# A nanobody against a DUF2584 domain-containing protein

The target, a DUF2584 domain-containing protein from Bacillales: MGFSIEVNGEIVTHNQAERLGDRSFRLVKDGYHLYPLDSKVDIQIEEQKPPFGTAVITKVEWSSGWTTLFYELVSLSSVN

The starting nanobody, numbered sequentially along its chain: EVKLVESGGGLVQPGGSLRLSCAASGSTFSFFLMGWYRQTPGKQRDLVADIGSSGSTRYGDSVKGRFTISRDNTKNTVYLQMNSLKPEDTAVYYCYGVDQNLNAYWGQGTQVTVSS

A model of the two together, with the target as the first chain:
């Protein structure tokens, strides 16, 4: 028996991020993903696009084949 | 479609004050994180201040105590009161907004020049 875990170093939103508070967001992803906690990571819309900001991941939950990511927005890069 | 338009920039002497305004067009301003970044030529944009829908504020270290951000949701406008201006505050100031889905919107910028 086994299951797949994908290790990720950045947040890729696919435009699915949801606001929880002024600077707090969550993202639900298919499958199980492992992220660094309490350190800055880049945020980007797609895997092949440049990052548009940075965030700190505060919690990662795994449930029923899903990963829920909680993070605080730290900064934005200029993307017009 | 959200459009952000800055105003209030200009030339001011050191020690002076300016008030920047950023008017938003669109239906969801009250939920946005709103704020200001500034940029000098050849440098990255720096956070000046932002204000959340709850009224929580955040300031860059170099402007704390001198600048105050506020918002008026009835006018879809965010304000930056800039006091005790220094030559180092000279920059293009960009308004920004972040919606519920983490989409970012930027204004076209307004020039602030602090010179004797």
């Amino acid at each position: 028996m086994g299951f797949s875990i994908e290790v990720n170093g950045e947040i890729v939103t696919h435009n699915q991020a949801e606001r929880l508070g002024d600077r707090s967001f969550r993202l639900v992803k298919d499958g199980y993903h492992l992220y660094p906690l309490d350190s800055k990571v880049d945020i980007q819309i797609e895997e092949q696009k440049p990052p548009f900001g940075t965030a700190v991941i505060t919690k990662v939950e795994w449930s029923s084949g899903w990963t829920t990511l909680f993070y605080e927005l730290v900064s934005l890069s200029s993307v017009n | 479609e959200v459009k952000l338009v800055e105003s209030g920039g200009g030339l001011v002497q050191p020690g002076g004050s300016l008030r920047l305004s950023c008017a938003a067009s669109g239906s969801t301003f009250s939920f946005f994180l709103m704020g200001w970044y500034r940029q000098t030529p050849g440098k990255q944009r720096d956070l000046v201040a932002d204000i959340g829908s709850s009224g929580s504020t955040r300031y860059g270290d170099s402007v704390k105590g001198r600048f105050t951000i506020s918002r008026d949701n009835t006018k879809n406008t965010v304000y930056l009161q800039m006091n005790s201006l220094k030559p180092e505050d000279t920059a293009v100031y960009y308004c920004y907004g972040v919606d519920q889905n983490l989409n970012a919107y930027w204004g076209q910028g307004t020039q602030v020049t602090v010179s004797s």

Every structure and outcome here is a computed prediction, and none has been measured.

## The CDR loops and the target's arginines

The F32L, G55L, N101H design is predicted to bind far more weakly than the starting nanobody, our first incumbent. Binder Phe32 and Gly55 only graze target Arg19 and Asp22, respectively, while Asn101 hydrogen-bonds to the target's Ala17 backbone. The variant has no reliable pose, so the cause is unclear.

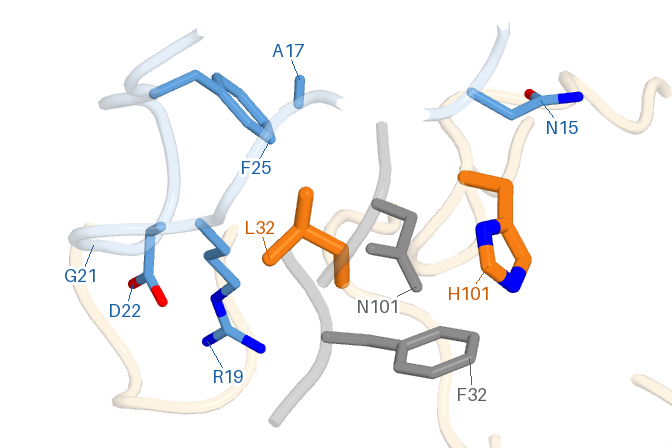
F32L and N101H near target Ala17, Arg19 and Asp22, with old side chains gray, new ones orange and target residues blue. Each close-up shows one of several predicted models, with close polar atoms joined by dashes; the text counts only contacts that most of the models share.

With G52L, Y96D and V98F, predicted affinity is far lower, and no convincing complex forms. Binder Tyr96 and Val98 both rest on target Leu76, an awkward neighbor for aspartate. Leucine might also crowd target Asp22 and Arg23, which Gly52 skims.

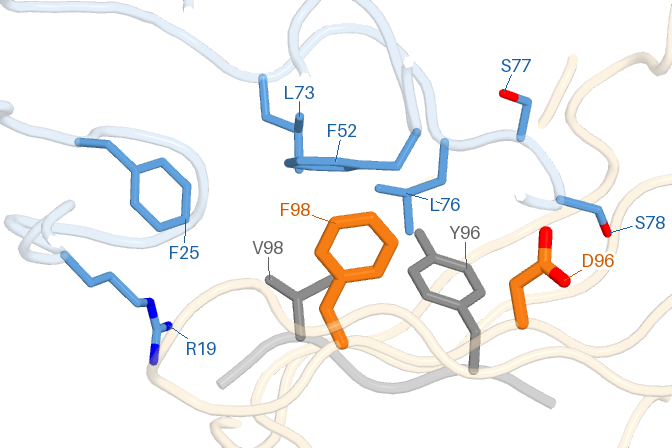
V98F and Y96D near target Arg19 and Leu76.

Together, L33V, D50Y and N101S are computed to be strongly destabilizing for binding. Target Arg23 lies against binder Leu33 and forms a salt bridge with Asp50. Shortening one partner and neutralizing the other may explain why the pose becomes uncertain.

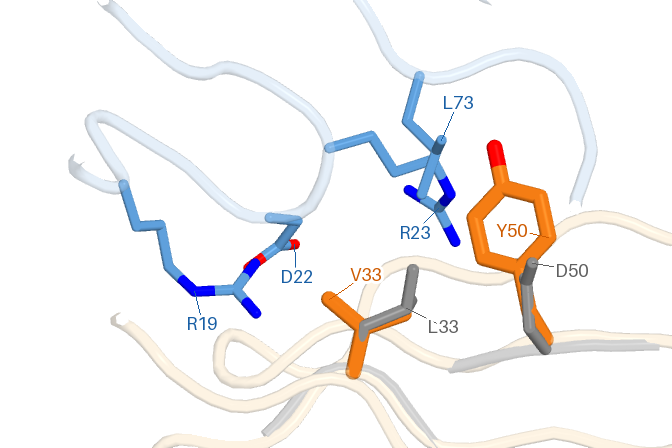
L33V and D50Y, overlaid on the incumbent's pose, near target Arg23.

## CDR3 at the aromatic patch, CDR2 at Asp22

The Y96L, L102E design is a stronger predicted binder and becomes the incumbent. Binder Leu96 keeps tyrosine's contact with target Leu76. Glu102 gives up leucine's contacts with target Ala17, Ile43 and Leu73, but stays against Phe25, Phe52 and Tyr71 and adds a hydrogen bond to Tyr71. A polar tip on a nonpolar stem may suit this patch, though neither mutation is tested alone.

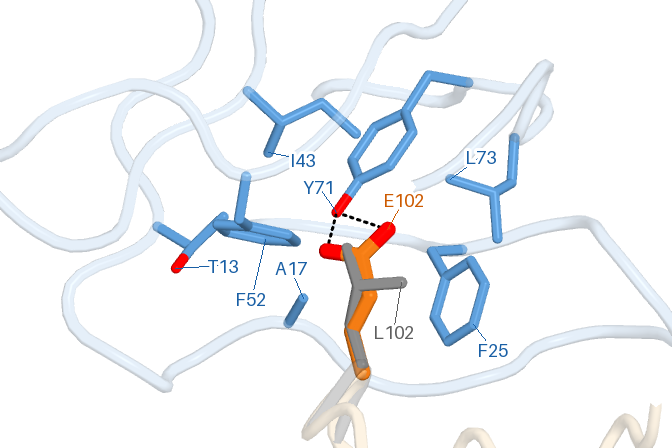
L102E among target Phe25, Phe52 and Tyr71.

Adding I51Y, S53T and A104V raises predicted affinity, and all three carry forward. Binder Thr53 preserves serine's hydrogen bonds to target Asp22 and also leans on Arg19. Where Ala104 only brushed target Leu76, valine packs against both it and Phe52, while position 51 stays peripheral. Glu102 also picks up target Ala17. Fuller packing plausibly outweighs a lost hydrogen bond from binder Arg58 to the target's Leu73 backbone.

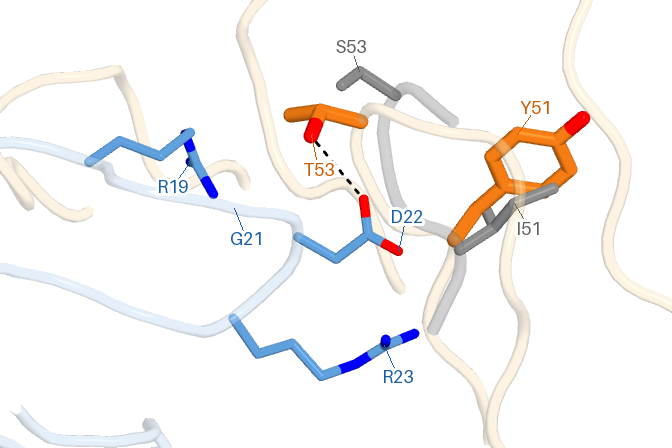
S53T and I51Y near target Arg19, Asp22 and Arg23.

The F29V, Q100D pair is predicted to destabilize binding. Binder position 29 makes no lasting contact either way. Asp100 gains a salt bridge to target Arg19 but loses glutamine's packing and backbone pairing there. Binder Phe32 gains contacts, yet Thr53 and Val98 lose theirs with Arg19, suggesting that the salt bridge comes with a costly rearrangement.

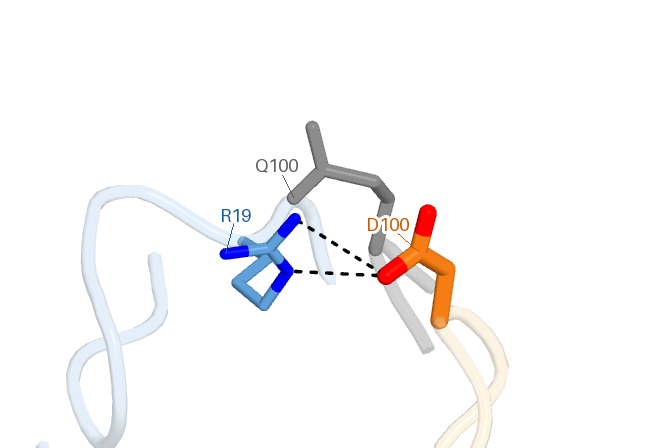
Q100D beside target Arg19.

The L33Q, D50M, E102M design is expected to bind far more weakly than the incumbent. No dependable pose emerges, perhaps because methionines can replace neither binder Asp50's salt bridge to target Arg23 nor Glu102's hydrogen bond to target Tyr71.

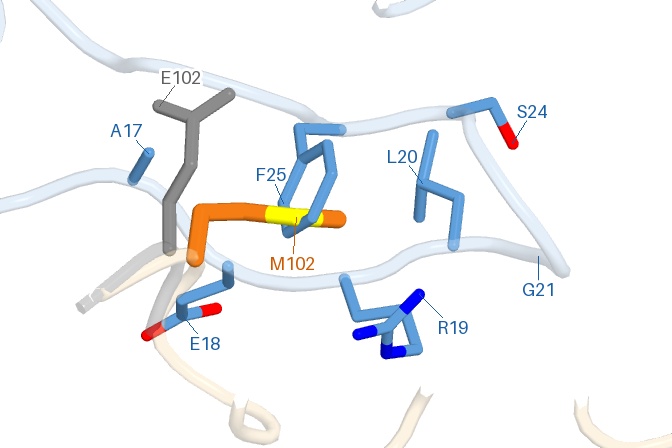
E102M, overlaid on the incumbent's pose, near target Ala17 and Phe25.

With T53N, Q100N and E102Y, modelled affinity is much lower. Binder Asn53 retains only the backbone hydrogen bond to target Asp22, and Asn100 hardly reaches Arg19. Tyr102 touches target Ala17 and Phe25 but misses Phe52 and Tyr71. Binder Val98 and Asp99 also lose their backbone bonds to Arg19, so CDR3 seems to loosen broadly.

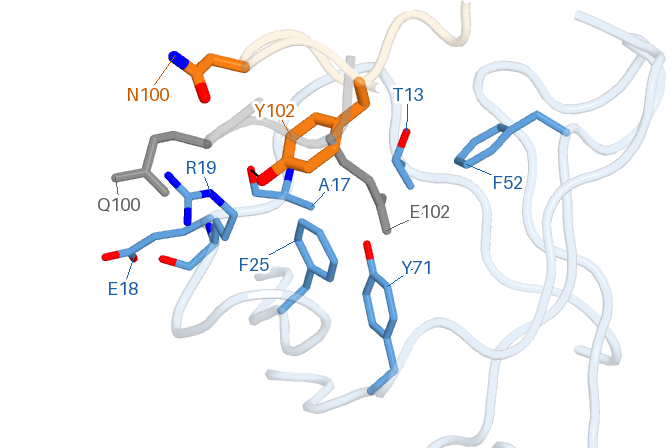
E102Y and Q100N near target Arg19, Phe25 and Tyr71.

The combination F31Q, N101G, E102D is computed to be destabilizing. Binder Gln31 keeps the backbone bond to target Arg19, and position 101 remains a glancing contact. Asp102, a carbon shorter than glutamate, leaves target Phe52 and Tyr71 for Asn15 and the Ala17 backbone. Reach may matter here, although binder Thr53 and Val98 also lose contacts with Arg19.

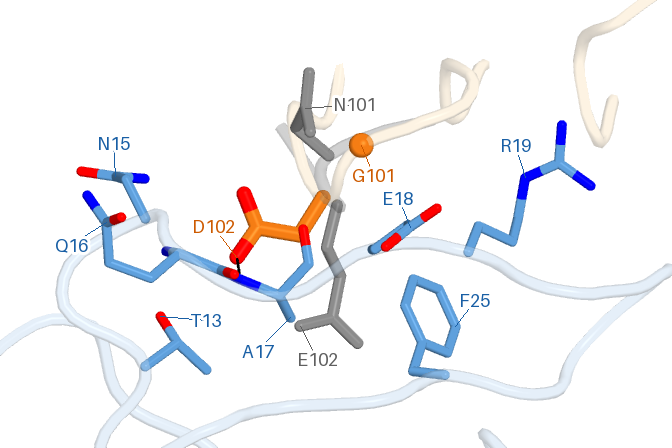
E102D and N101G near target Asn15, Ala17 and Phe25.

## Around Arg19, Asp22 and Arg23

The L33W, Q100D, N101R design is a far weaker predicted binder. Binder Trp33 extends from target Arg23 to Leu73, Asp100 forms a salt bridge with Arg19, and Arg101 bonds to the Asn15 backbone. However, the backbone bonds from binder Val98 and Asp100 to Arg19, and from Ser56 to Arg23, disappear. The new contacts seem to displace more useful ones.

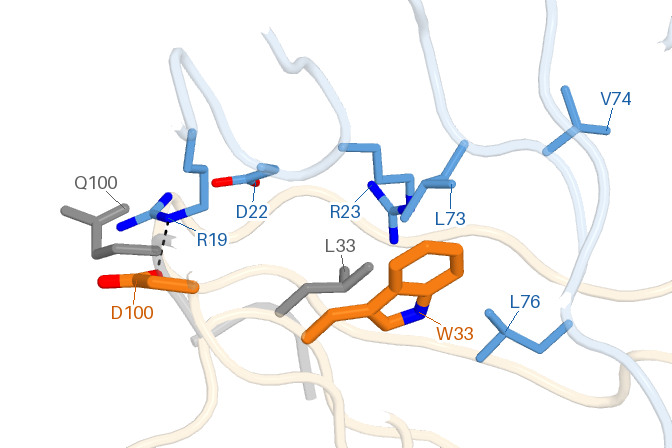
Q100D and L33W near target Arg19, Arg23 and Leu73.

With L33V, S54R and R58N, expected affinity falls sharply and the pose is unresolved. Binder Leu33 and Arg58 flank target Arg23, and Ser54 hydrogen-bonds to Asp22. Arginine at 54 complements Asp22 in charge but may be too large for this spot.

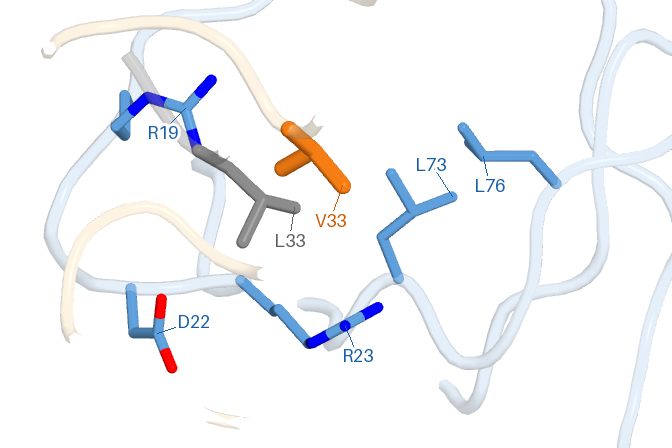
L33V near target Arg23 and Leu73.

Combining S54K, R58P and the reversion L96Y is predicted to be severely destabilizing, with no trustworthy pose. Lysine replaces the binder's small hydroxyl partner for target Asp22. Proline removes a like charge beside target Arg23, but also Arg58's packing there and its bond to the Val74 backbone, and it may distort the binder's strand.

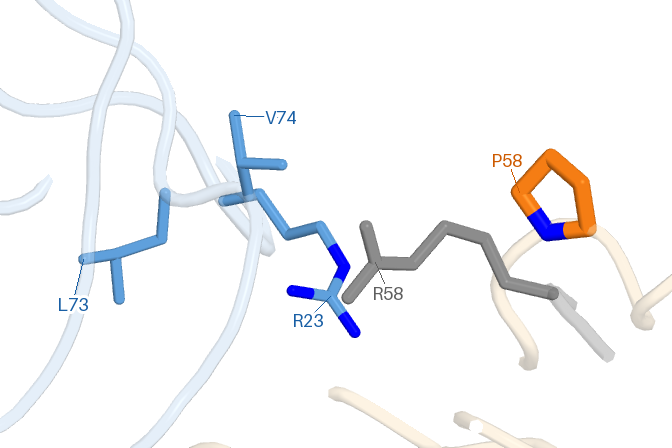
R58P near target Arg23 and Val74.

The G52R, E102D design is predicted to bind much more weakly, and its placement is uncertain. Arginine puts bulk and positive charge where binder Gly52 skirts target Arg23, while aspartate again shortens the side chain that reaches target Tyr71. Either could contribute.

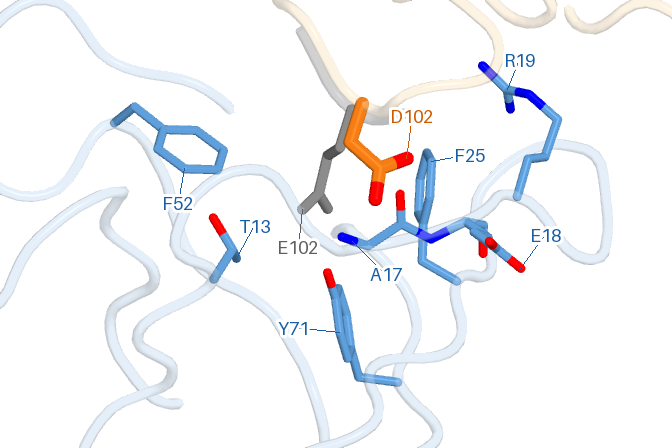
E102D, overlaid on the incumbent's pose, near target Phe25 and Tyr71.

With F29V, F31G and Q100D, predicted affinity is higher, and this design becomes the incumbent. Binder Asp100 now forms its salt bridge to target Arg19 while keeping glutamine's packing and backbone pairing. Val29 remains out of contact, and Trp106 gains target Ser77. Only F31G separates this design from the weaker F29V, Q100D pair, so it makes the difference in this background. Gly31 actually loses phenylalanine's backbone bond to Arg19, so its benefit is probably indirect, perhaps room or flexibility for the loops to settle.

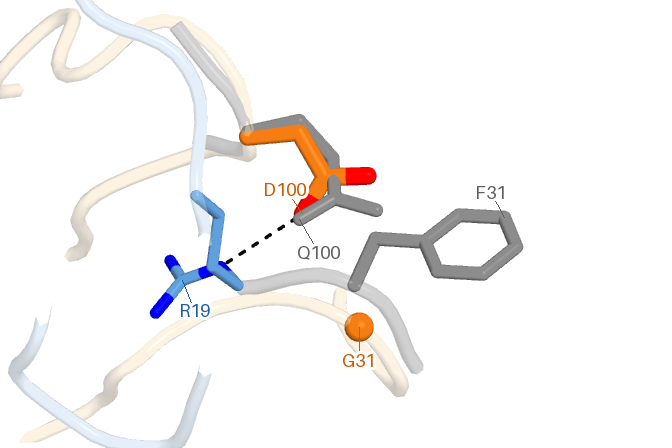
Q100D and F31G beside target Arg19.

The Y51E, T53Y pair is roughly neutral for predicted binding, so the incumbent stays. Binder position 51 still just grazes target Arg23. Tyr53 trades threonine's side-chain hydrogen bond to target Asp22 for packing on Gly21 and Asp22, keeping the backbone bond and the Arg19 contact. The exchange may simply balance.

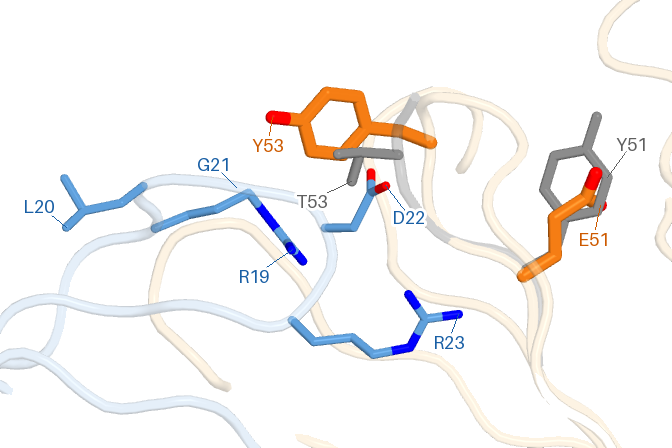
T53Y and Y51E near target Arg19, Gly21 and Asp22.

The S54D, S56F, D99E design is a far weaker predicted binder, without a credible pose. Binder Asp54 would face the like charge of target Asp22, and Phe56 lacks the hydroxyl that bonds to Asp22 and Arg23. Binder Asp99 holds target Arg19 through its backbone, which glutamate could in principle preserve.

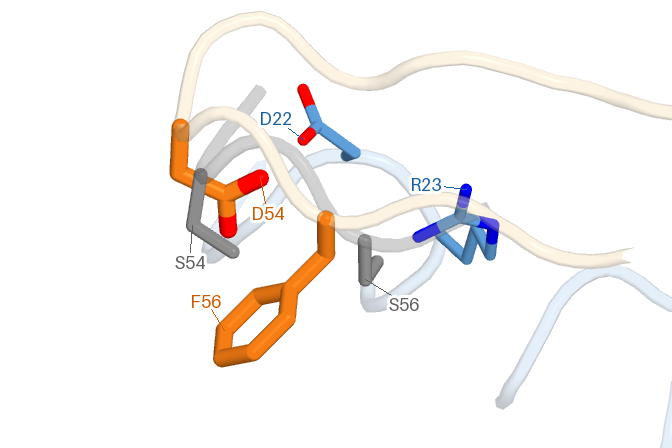
S54D and S56F near target Asp22 and Arg23.

With D50P and S54I, computed affinity is far lower and no pose is well defined. The likely cost is losing both binder Asp50's salt bridge to target Arg23 and Ser54's side-chain bond to target Asp22.

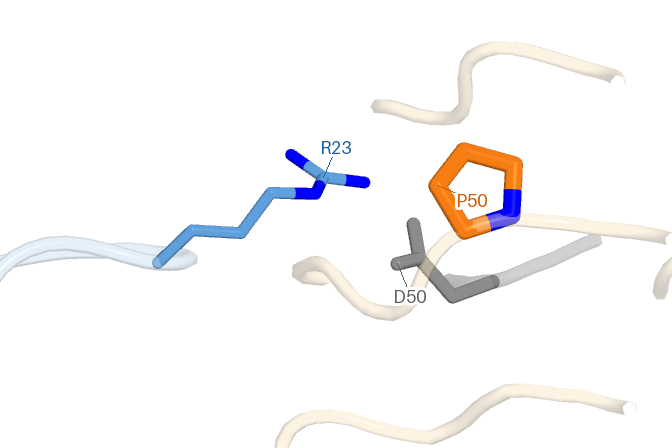
D50P, overlaid on the incumbent's pose, beside target Arg23.

## What this target wants from a binder

The best design carries F29V, F31G, I51Y, S53T, Y96L, Q100D, L102E and A104V. It is predicted to bind far better than the starting nanobody, with a confidently modelled interface.

Its sequence: EVKLVESGGGLVQPGGSLRLSCAASGSTVSGFLMGWYRQTPGKQRDLVADYGTSGSTRYGDSVKGRFTISRDNTKNTVYLQMNSLKPEDTAVYYCLGVDDNENVYWGQGTQVTVSS

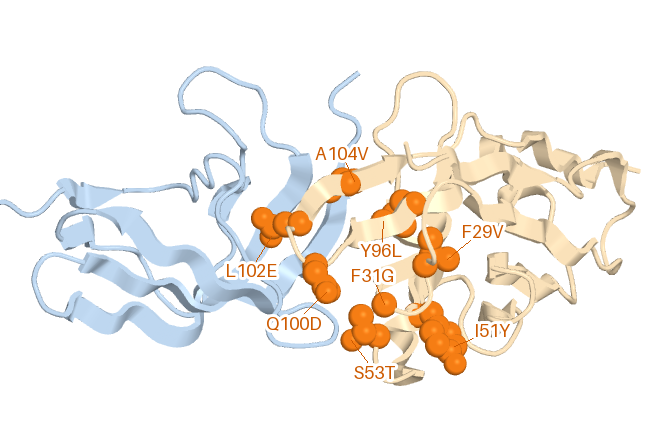
The whole final complex, with the target pale blue, the binder pale orange and side chains that differ from the start as orange spheres.

At target Asp22 and Arg23, the predictions favor binder Asp50 for the salt bridge, small hydroxyl side chains at 54 and 56, and Leu33 and Arg58 alongside. Position 53 accepts threonine or tyrosine. At target Arg19, they favor backbone hydrogen bonds from binder residues 98 to 100, with Asp100 accompanied by Gly31.

At the target's Phe25, Phe52 and Tyr71 patch, they favor binder Glu102, long enough to pack and hydrogen-bond. Target Leu76 is best covered by nonpolar surface from binder Leu96, Val104, Tyr37 and Trp106.

They disfavor bulk at binder position 52, removing Asp50 or Ser54, shortening Glu102, and gaining side-chain contacts at the expense of backbone bonds. Because every design changes several residues, most of these preferences remain inferences about individual positions.